# Nanobody mutations against a PEGA domain-containing protein

The target is a PEGA domain-containing protein from Alcaligenaceae, possibly a single domain of it: MAPQEEAPKPKPVPVLVRLDIRPWGEVWINGVARGISPPVKELRLIPGKYQVLLRNADLPPYRATLEVKPGKPAVISHAFQ

The starting nanobody, numbered sequentially along its chain, is: EVQLVESGGGLVQPGGSLRLSCAASGRTSGITLMAWFRQAPGQEREFVAGILLAAGRELYADSVRGRFTNSRDNSKNTLYLQMNSLRAEDTAVYYCAASVPSEDEQNKPYNFPFYWGQGTLVTVSS

Nothing here has been tested in an assay, so every structure and every effect on binding is a model's prediction.

## CDR1 and CDR3 near the target's I36, R63 and W28

The binder's L33, in CDR1, rests against I36 on a strand of the target. What does L33D do?

It is predicted to weaken binding greatly, and the starting sequence remains the working design. The candidate cannot be placed reliably on the target, so its contacts are unknown. A likely reason is that aspartate removes a hydrophobic partner for I36 and puts a charge where shedding water would be costly.

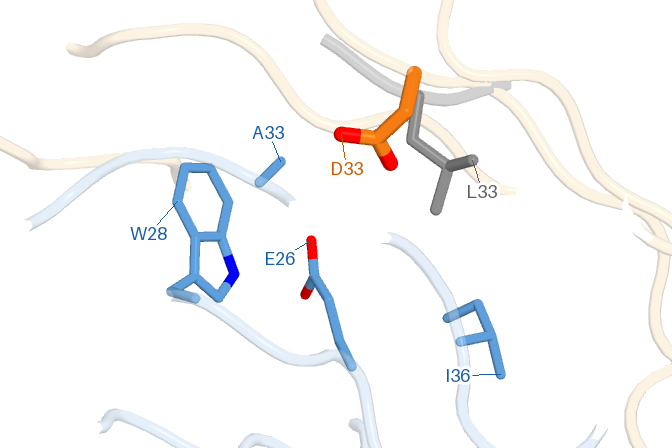
L33D is overlaid on the earlier pose near E26, W28, A33 and I36, with the old side chain gray, the new one orange and target residues blue. Dashes in these pictures mark polar contacts in a single prediction; the text goes by what most predictions agree on, which may be fewer bonds.

In CDR3, the binder's P109 only grazes the target's R63. How does P109M fare?

Predicted binding is essentially unchanged, and the mutation is not kept. The methionine brushes the target's L53 instead. One marginal contact replaces another, which suggests that this position lies at the rim of the interface and contributes little.

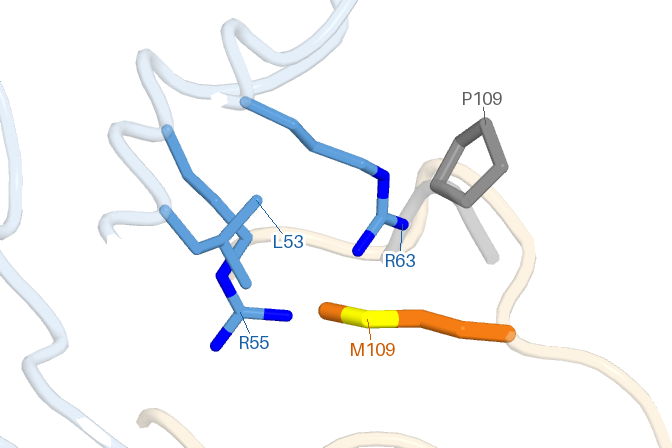
P109M is shown near the target's L53, R55 and R63, with the old binder overlaid on the new pose.

What if the binder's L33, the partner of the target's I36, becomes aromatic through L33Y?

Predicted binding is sharply reduced, so leucine stays. No dependable pose emerges. Tyrosine offers plenty of nonpolar surface, but it is longer and more rigid than leucine and ends in a hydroxyl. Taken with the aspartate result, this suggests that the site needs a side chain that is both nonpolar and of moderate size.

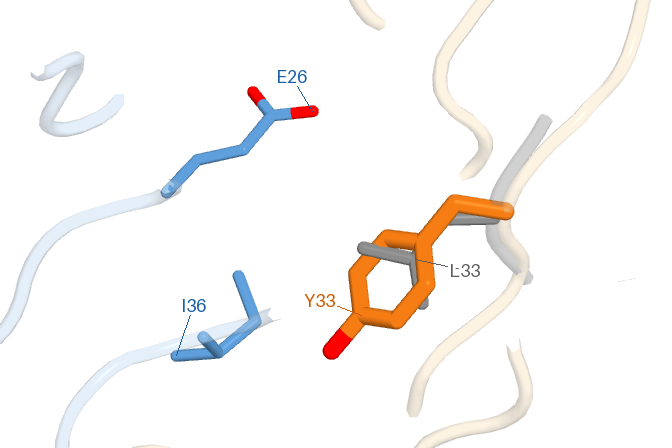
L33Y is overlaid on the earlier pose beside the target's E26 and I36.

The binder's P101, in CDR3, lies against the ring of the target's W28. Does P101L make a difference?

The mutation is predicted to be neutral and is not carried forward. Leucine also lies against W28, so it can apparently supply the nonpolar surface that proline offers. Elsewhere, the salt bridge between the binder's framework residue D62 and the target's K41 disappears. With little net change, that bridge may not be essential.

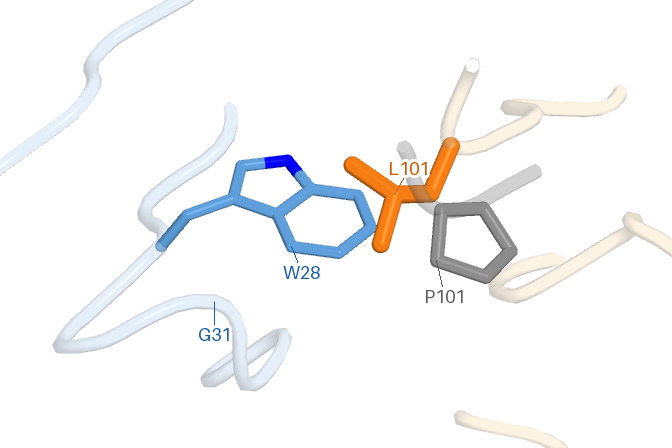
P101L is shown with the target's W28 and G31.

## Around the target's W24, G35 and E26

The binder's F114, in CDR3, sits against W24 and A57, both in loops of the target. What follows from F114L?

The change is predicted to be strongly deleterious, and phenylalanine is retained. The model finds no convincing placement for this candidate. Leucine is hydrophobic too, but it lacks the reach and flat face of an aromatic ring, which are probably needed to span the space between the target's tryptophan and alanine.

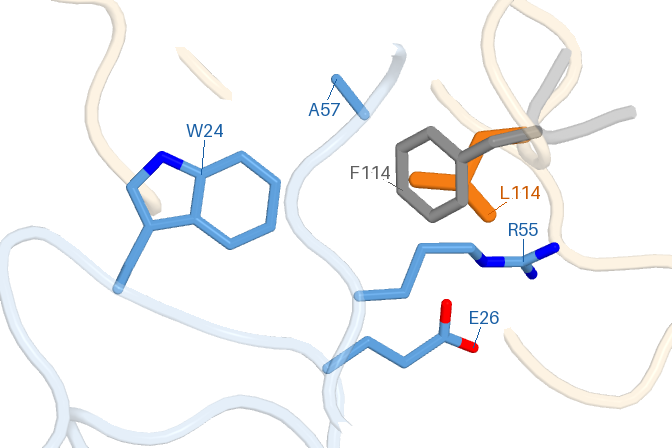
F114L is overlaid on the earlier pose among the target's W24, E26, R55 and A57.

In CDR2, the binder's L52 covers the target strand at A33, R34 and G35. What happens with L52G?

Predicted binding falls steeply, and the working design stays as it is. The candidate's pose is too uncertain to read contacts from. Alanine and glycine leave this stretch of the target with little side-chain bulk, so the binder probably has to supply it. Glycine supplies none and may also loosen CDR2.

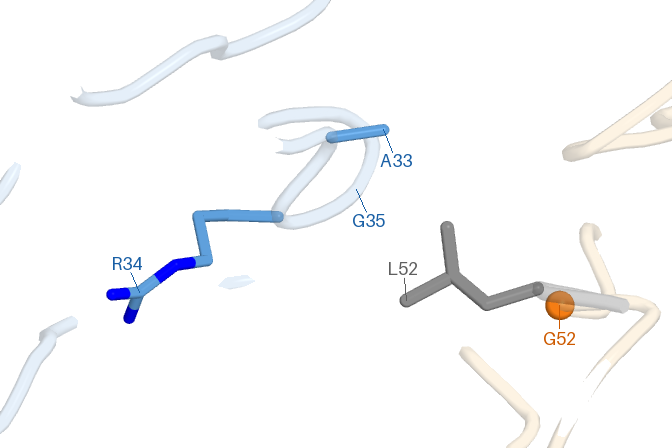
L52G is overlaid on the earlier pose beside the target's A33, R34 and G35.

The binder's S99, in CDR3, forms hydrogen bonds with the target's E26 and R55. What is the effect of S99G?

S99G is predicted to weaken binding severely and is discarded. It yields no trustworthy arrangement of the complex. A serine hydroxyl can both donate and accept hydrogen bonds, which suits a spot between an acidic and a basic side chain. Removing it plausibly leaves those target residues without a partner, and the added flexibility may cost something too.

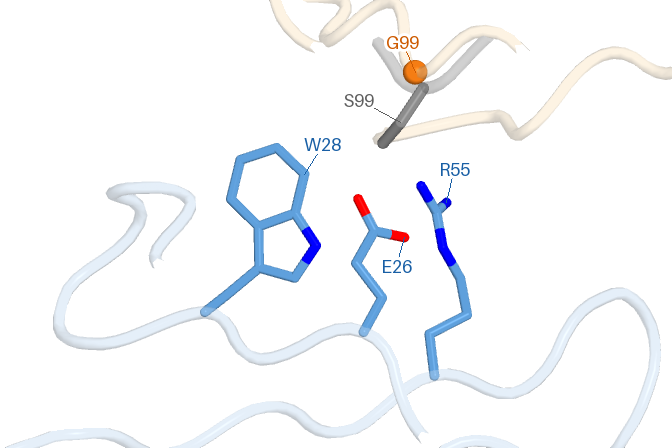
S99G is overlaid on the earlier pose near the target's E26, W28 and R55.

And S99Y, which replaces the same partner of the target's E26 and R55 with a larger residue that also has a hydroxyl?

Here too, predicted binding is greatly reduced, and serine stays. The way this candidate would dock is unresolved. Tyrosine holds its hydroxyl much farther from the backbone, on a ring that may not fit. Both substitutions are consistent with a site that needs a small polar group at the right distance.

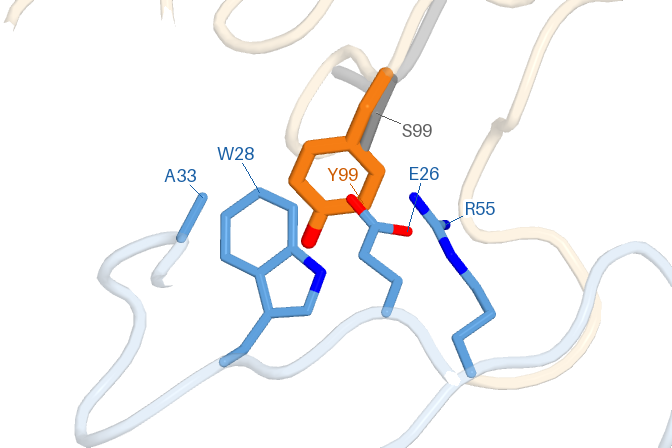
S99Y is overlaid on the earlier pose near the target's E26, W28, A33 and R55.

## CDR3 along the target's W28 and R55

The binder's P109 has only its faint contact with the target's R63. What does P109W bring?

The predicted effect on binding is neutral, so proline remains. Tryptophan settles against the target's W28, G31 and L53, and the binder's neighboring Y110 gains contact with the target's R63. These additions give no clear advantage, perhaps because rearranging the loop offsets them. A better-filled interface is not automatically a more favorable one.

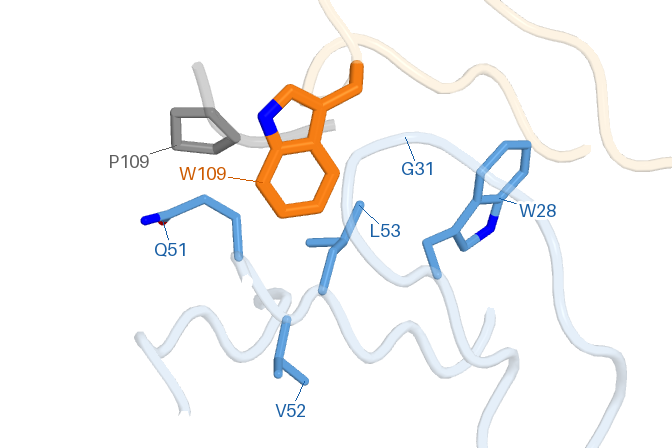
P109W is shown with the target's W28, G31, Q51, V52 and L53, with the old binder overlaid on the new pose.

The binder's V100, in CDR3, makes only slight contact with the target's R55. How does V100L turn out?

It is predicted to strengthen binding, and this candidate becomes the working design. Residue 100 now forms a backbone hydrogen bond with R55. A leucine side chain cannot make such a bond, so its role is probably indirect. Valine branches right next to the backbone, and replacing it may let the loop turn its main chain toward the arginine.

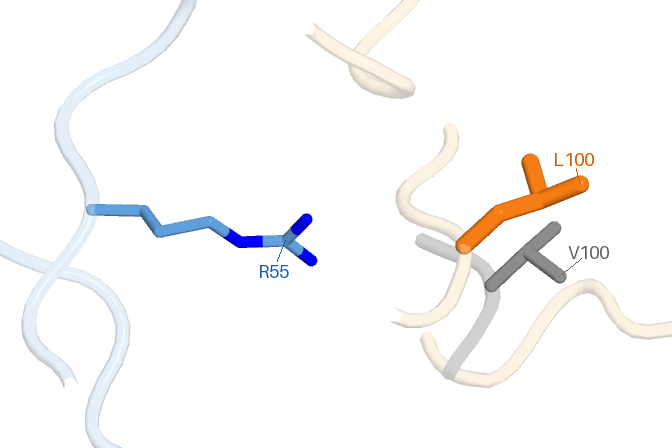
V100L is shown beside the target's R55.

With V100L in place, the binder's P101 still lies on the target's W28. What comes of P101V?

Predicted binding is reduced, and proline is kept. Valine maintains the contact with W28, so the contacts alone do not explain the loss. Leucine was tolerated here, although before V100L, which argues against a strict need for proline. Valine's branching close to the backbone may suit this part of the loop less well.

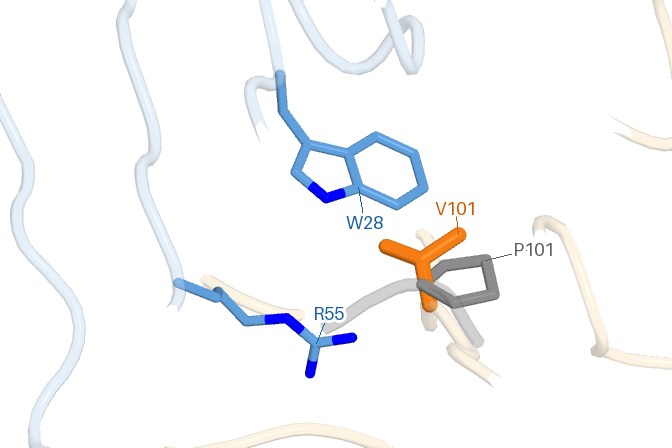
P101V is shown with the target's W28 and R55.

## CDR1 at I36 and CDR3 at R55

The binder's L33 continues to rest on the target's I36. How does L33Y behave alongside V100L?

It is again predicted to be highly deleterious and is left out. As before, no credible pose is found. The altered CDR3 does not compensate, which supports the inference that tyrosine is a poor local fit beside I36.

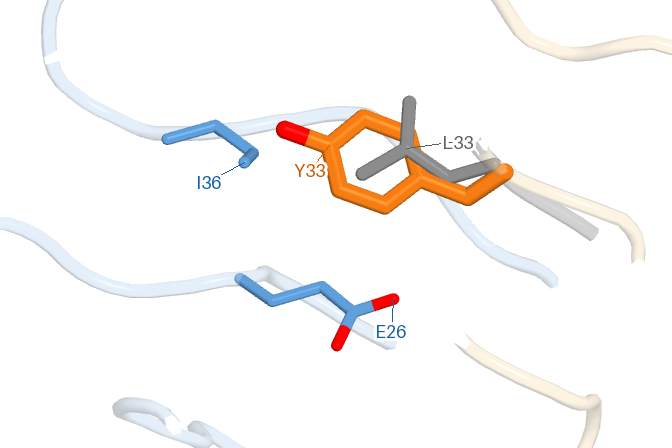
L33Y, in the design carrying V100L, is overlaid on the earlier pose near the target's E26 and I36.

The binder's S102, in CDR3, just reaches the target's R55. Does S102T change anything?

Predicted binding stays about the same, and the mutation is not adopted. Threonine skims the target's L53, R55 and R63 without engaging any of them closely. It preserves the hydroxyl and adds a methyl group, for which there seems to be room but no snug pocket.

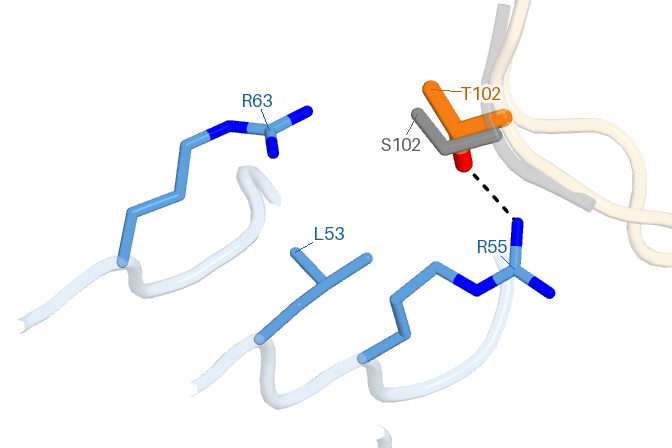
S102T is shown near the target's L53, R55 and R63.

## The target's loops and the CDR2 contacts

The binder's F114 bridges the target's W24 and A57. What does F114L do in the design carrying V100L?

Once more it is predicted to weaken binding greatly, so F114 stays. This time there is a pose to inspect, and it shows leucine making only glancing contact with W24 and A57. That fits the idea that the larger, flatter ring is needed to fill the space.

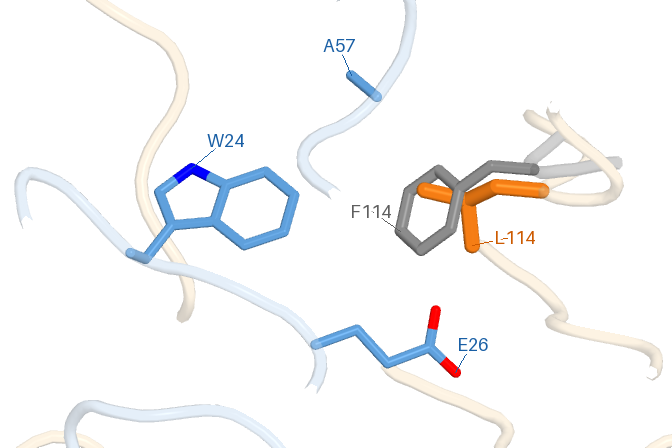
F114L is shown with the target's W24, E26 and A57.

In CDR2, the binder's L59 nestles against the target's G35 and V40. What is the result of L59T?

Predicted binding is much reduced, and the candidate is dropped. Threonine loses the contact with G35 and only brushes the target's P39 and V40. Being shorter and more polar than leucine, it probably leaves this nonpolar patch poorly covered.

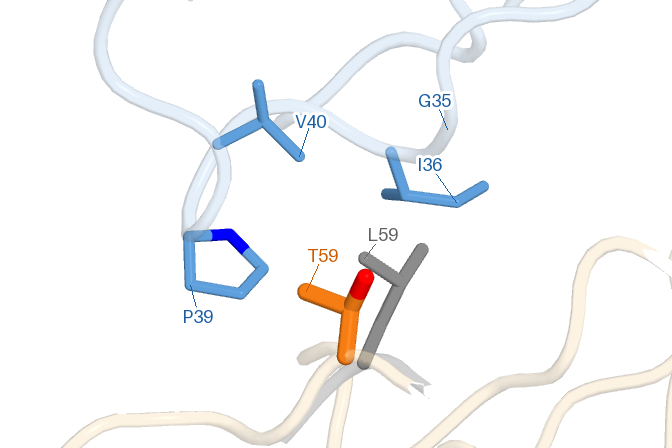
L59T is shown with the target's G35, I36, P39 and V40.

The binder's F112, in CDR3, starts out with a backbone hydrogen bond to the target's R55, but in the working design it merely skirts the target's A57 and P61. How does F112I compare?

The mutation is predicted to be beneficial and joins V100L in the working design. Isoleucine fits against the target's D58. It cannot pair with that residue's charge, so the gain more likely comes from shape. A compact side chain may sit closer to this target loop than the loosely placed ring does.

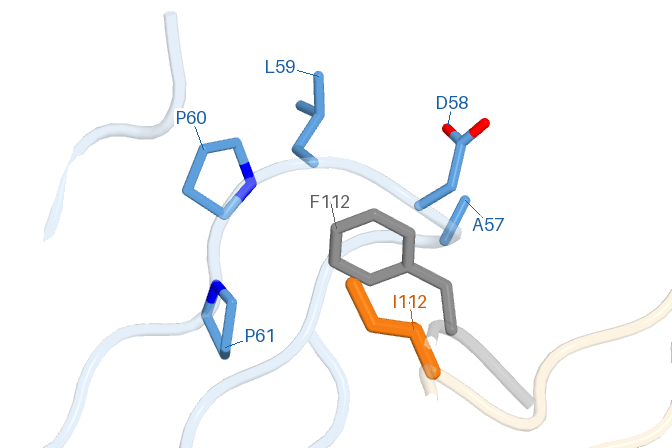
F112I is shown beside the target loop containing A57, D58, L59, P60 and P61.

The binder's L52 lies across the target's A33, R34 and G35. What about L52F?

This mutation is predicted to be strongly deleterious, and leucine is retained. Phenylalanine keeps the contacts with A33 and G35 but loses the one with R34. Since glycine also fares badly, the position seems to need a matching shape as well as nonpolar bulk. A rigid ring may follow the strand less closely than leucine does.

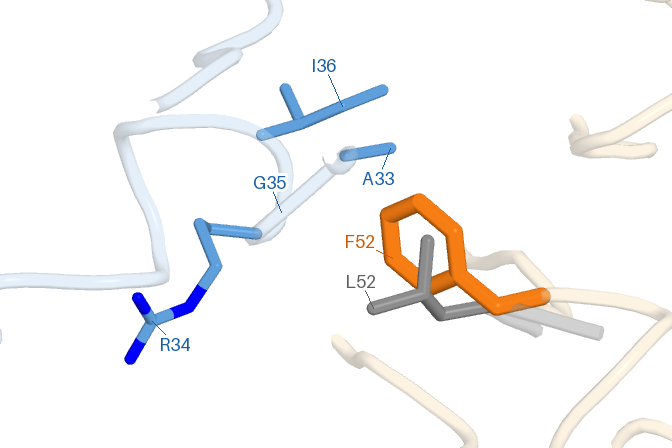
L52F is shown with the target's A33, R34, G35 and I36.

## The complex as a whole

The best design overall carries V100L/F112I: EVQLVESGGGLVQPGGSLRLSCAASGRTSGITLMAWFRQAPGQEREFVAGILLAAGRELYADSVRGRFTNSRDNSKNTLYLQMNSLRAEDTAVYYCAASLPSEDEQNKPYNIPFYWGQGTLVTVSS

Its predicted binding is greatly improved over the start, although the modelled interface is only moderately certain.

Several CDR3 residues that were not mutated also have new contacts. The binder's S102 forms a hydrogen bond with the target's R55, and its P113 rests on the same arginine. The binder's D104 forms a salt bridge with the target's R63, where the binder's Y110 now lies as well. The starting salt bridge between the binder's D62 and the target's K41 is absent. These shifts suggest that CDR3 has resettled, but they cannot be assigned to either mutation alone.

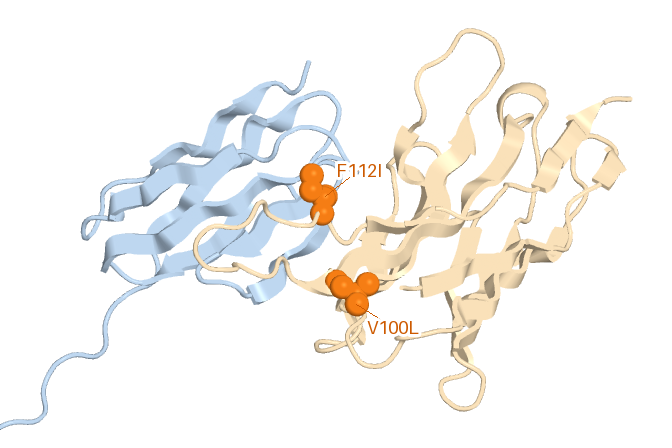
The final complex is shown with the target pale blue, the binder pale orange and the side chains that differ from the start as orange spheres.

## What this target wants from a binder

The predictions favor medium-sized aliphatic side chains over the target's stretch from A33 to V40, with leucine at binder positions 33, 52 and 59. They favor an aromatic ring at binder position 114, between the target's W24 and A57. The binder's framework residues F37, F47 and W116 add further aromatic contacts, though none was varied.

Around the target's E26 and R55, the predictions favor precise hydrogen bonding, with serine at binder position 99 and leucine at 100, where the backbone makes the bond. Binder position 101 does well with proline or, at least in the starting design, leucine against the target's W28. Position 112 does better with isoleucine than with phenylalanine. Positions 102 and 109 tolerate the substitutions tried but gain nothing clear from them.

The changes to avoid in the binder, by these predictions, are an acidic residue at 33, aromatic rings at 33, 52 or 99, glycine at 52 or 99, threonine at 59, valine at 101 and leucine at 114. Overall, the predictions favor preserving the close-fitting contacts and adjusting CDR3 residues that only loosely meet the target.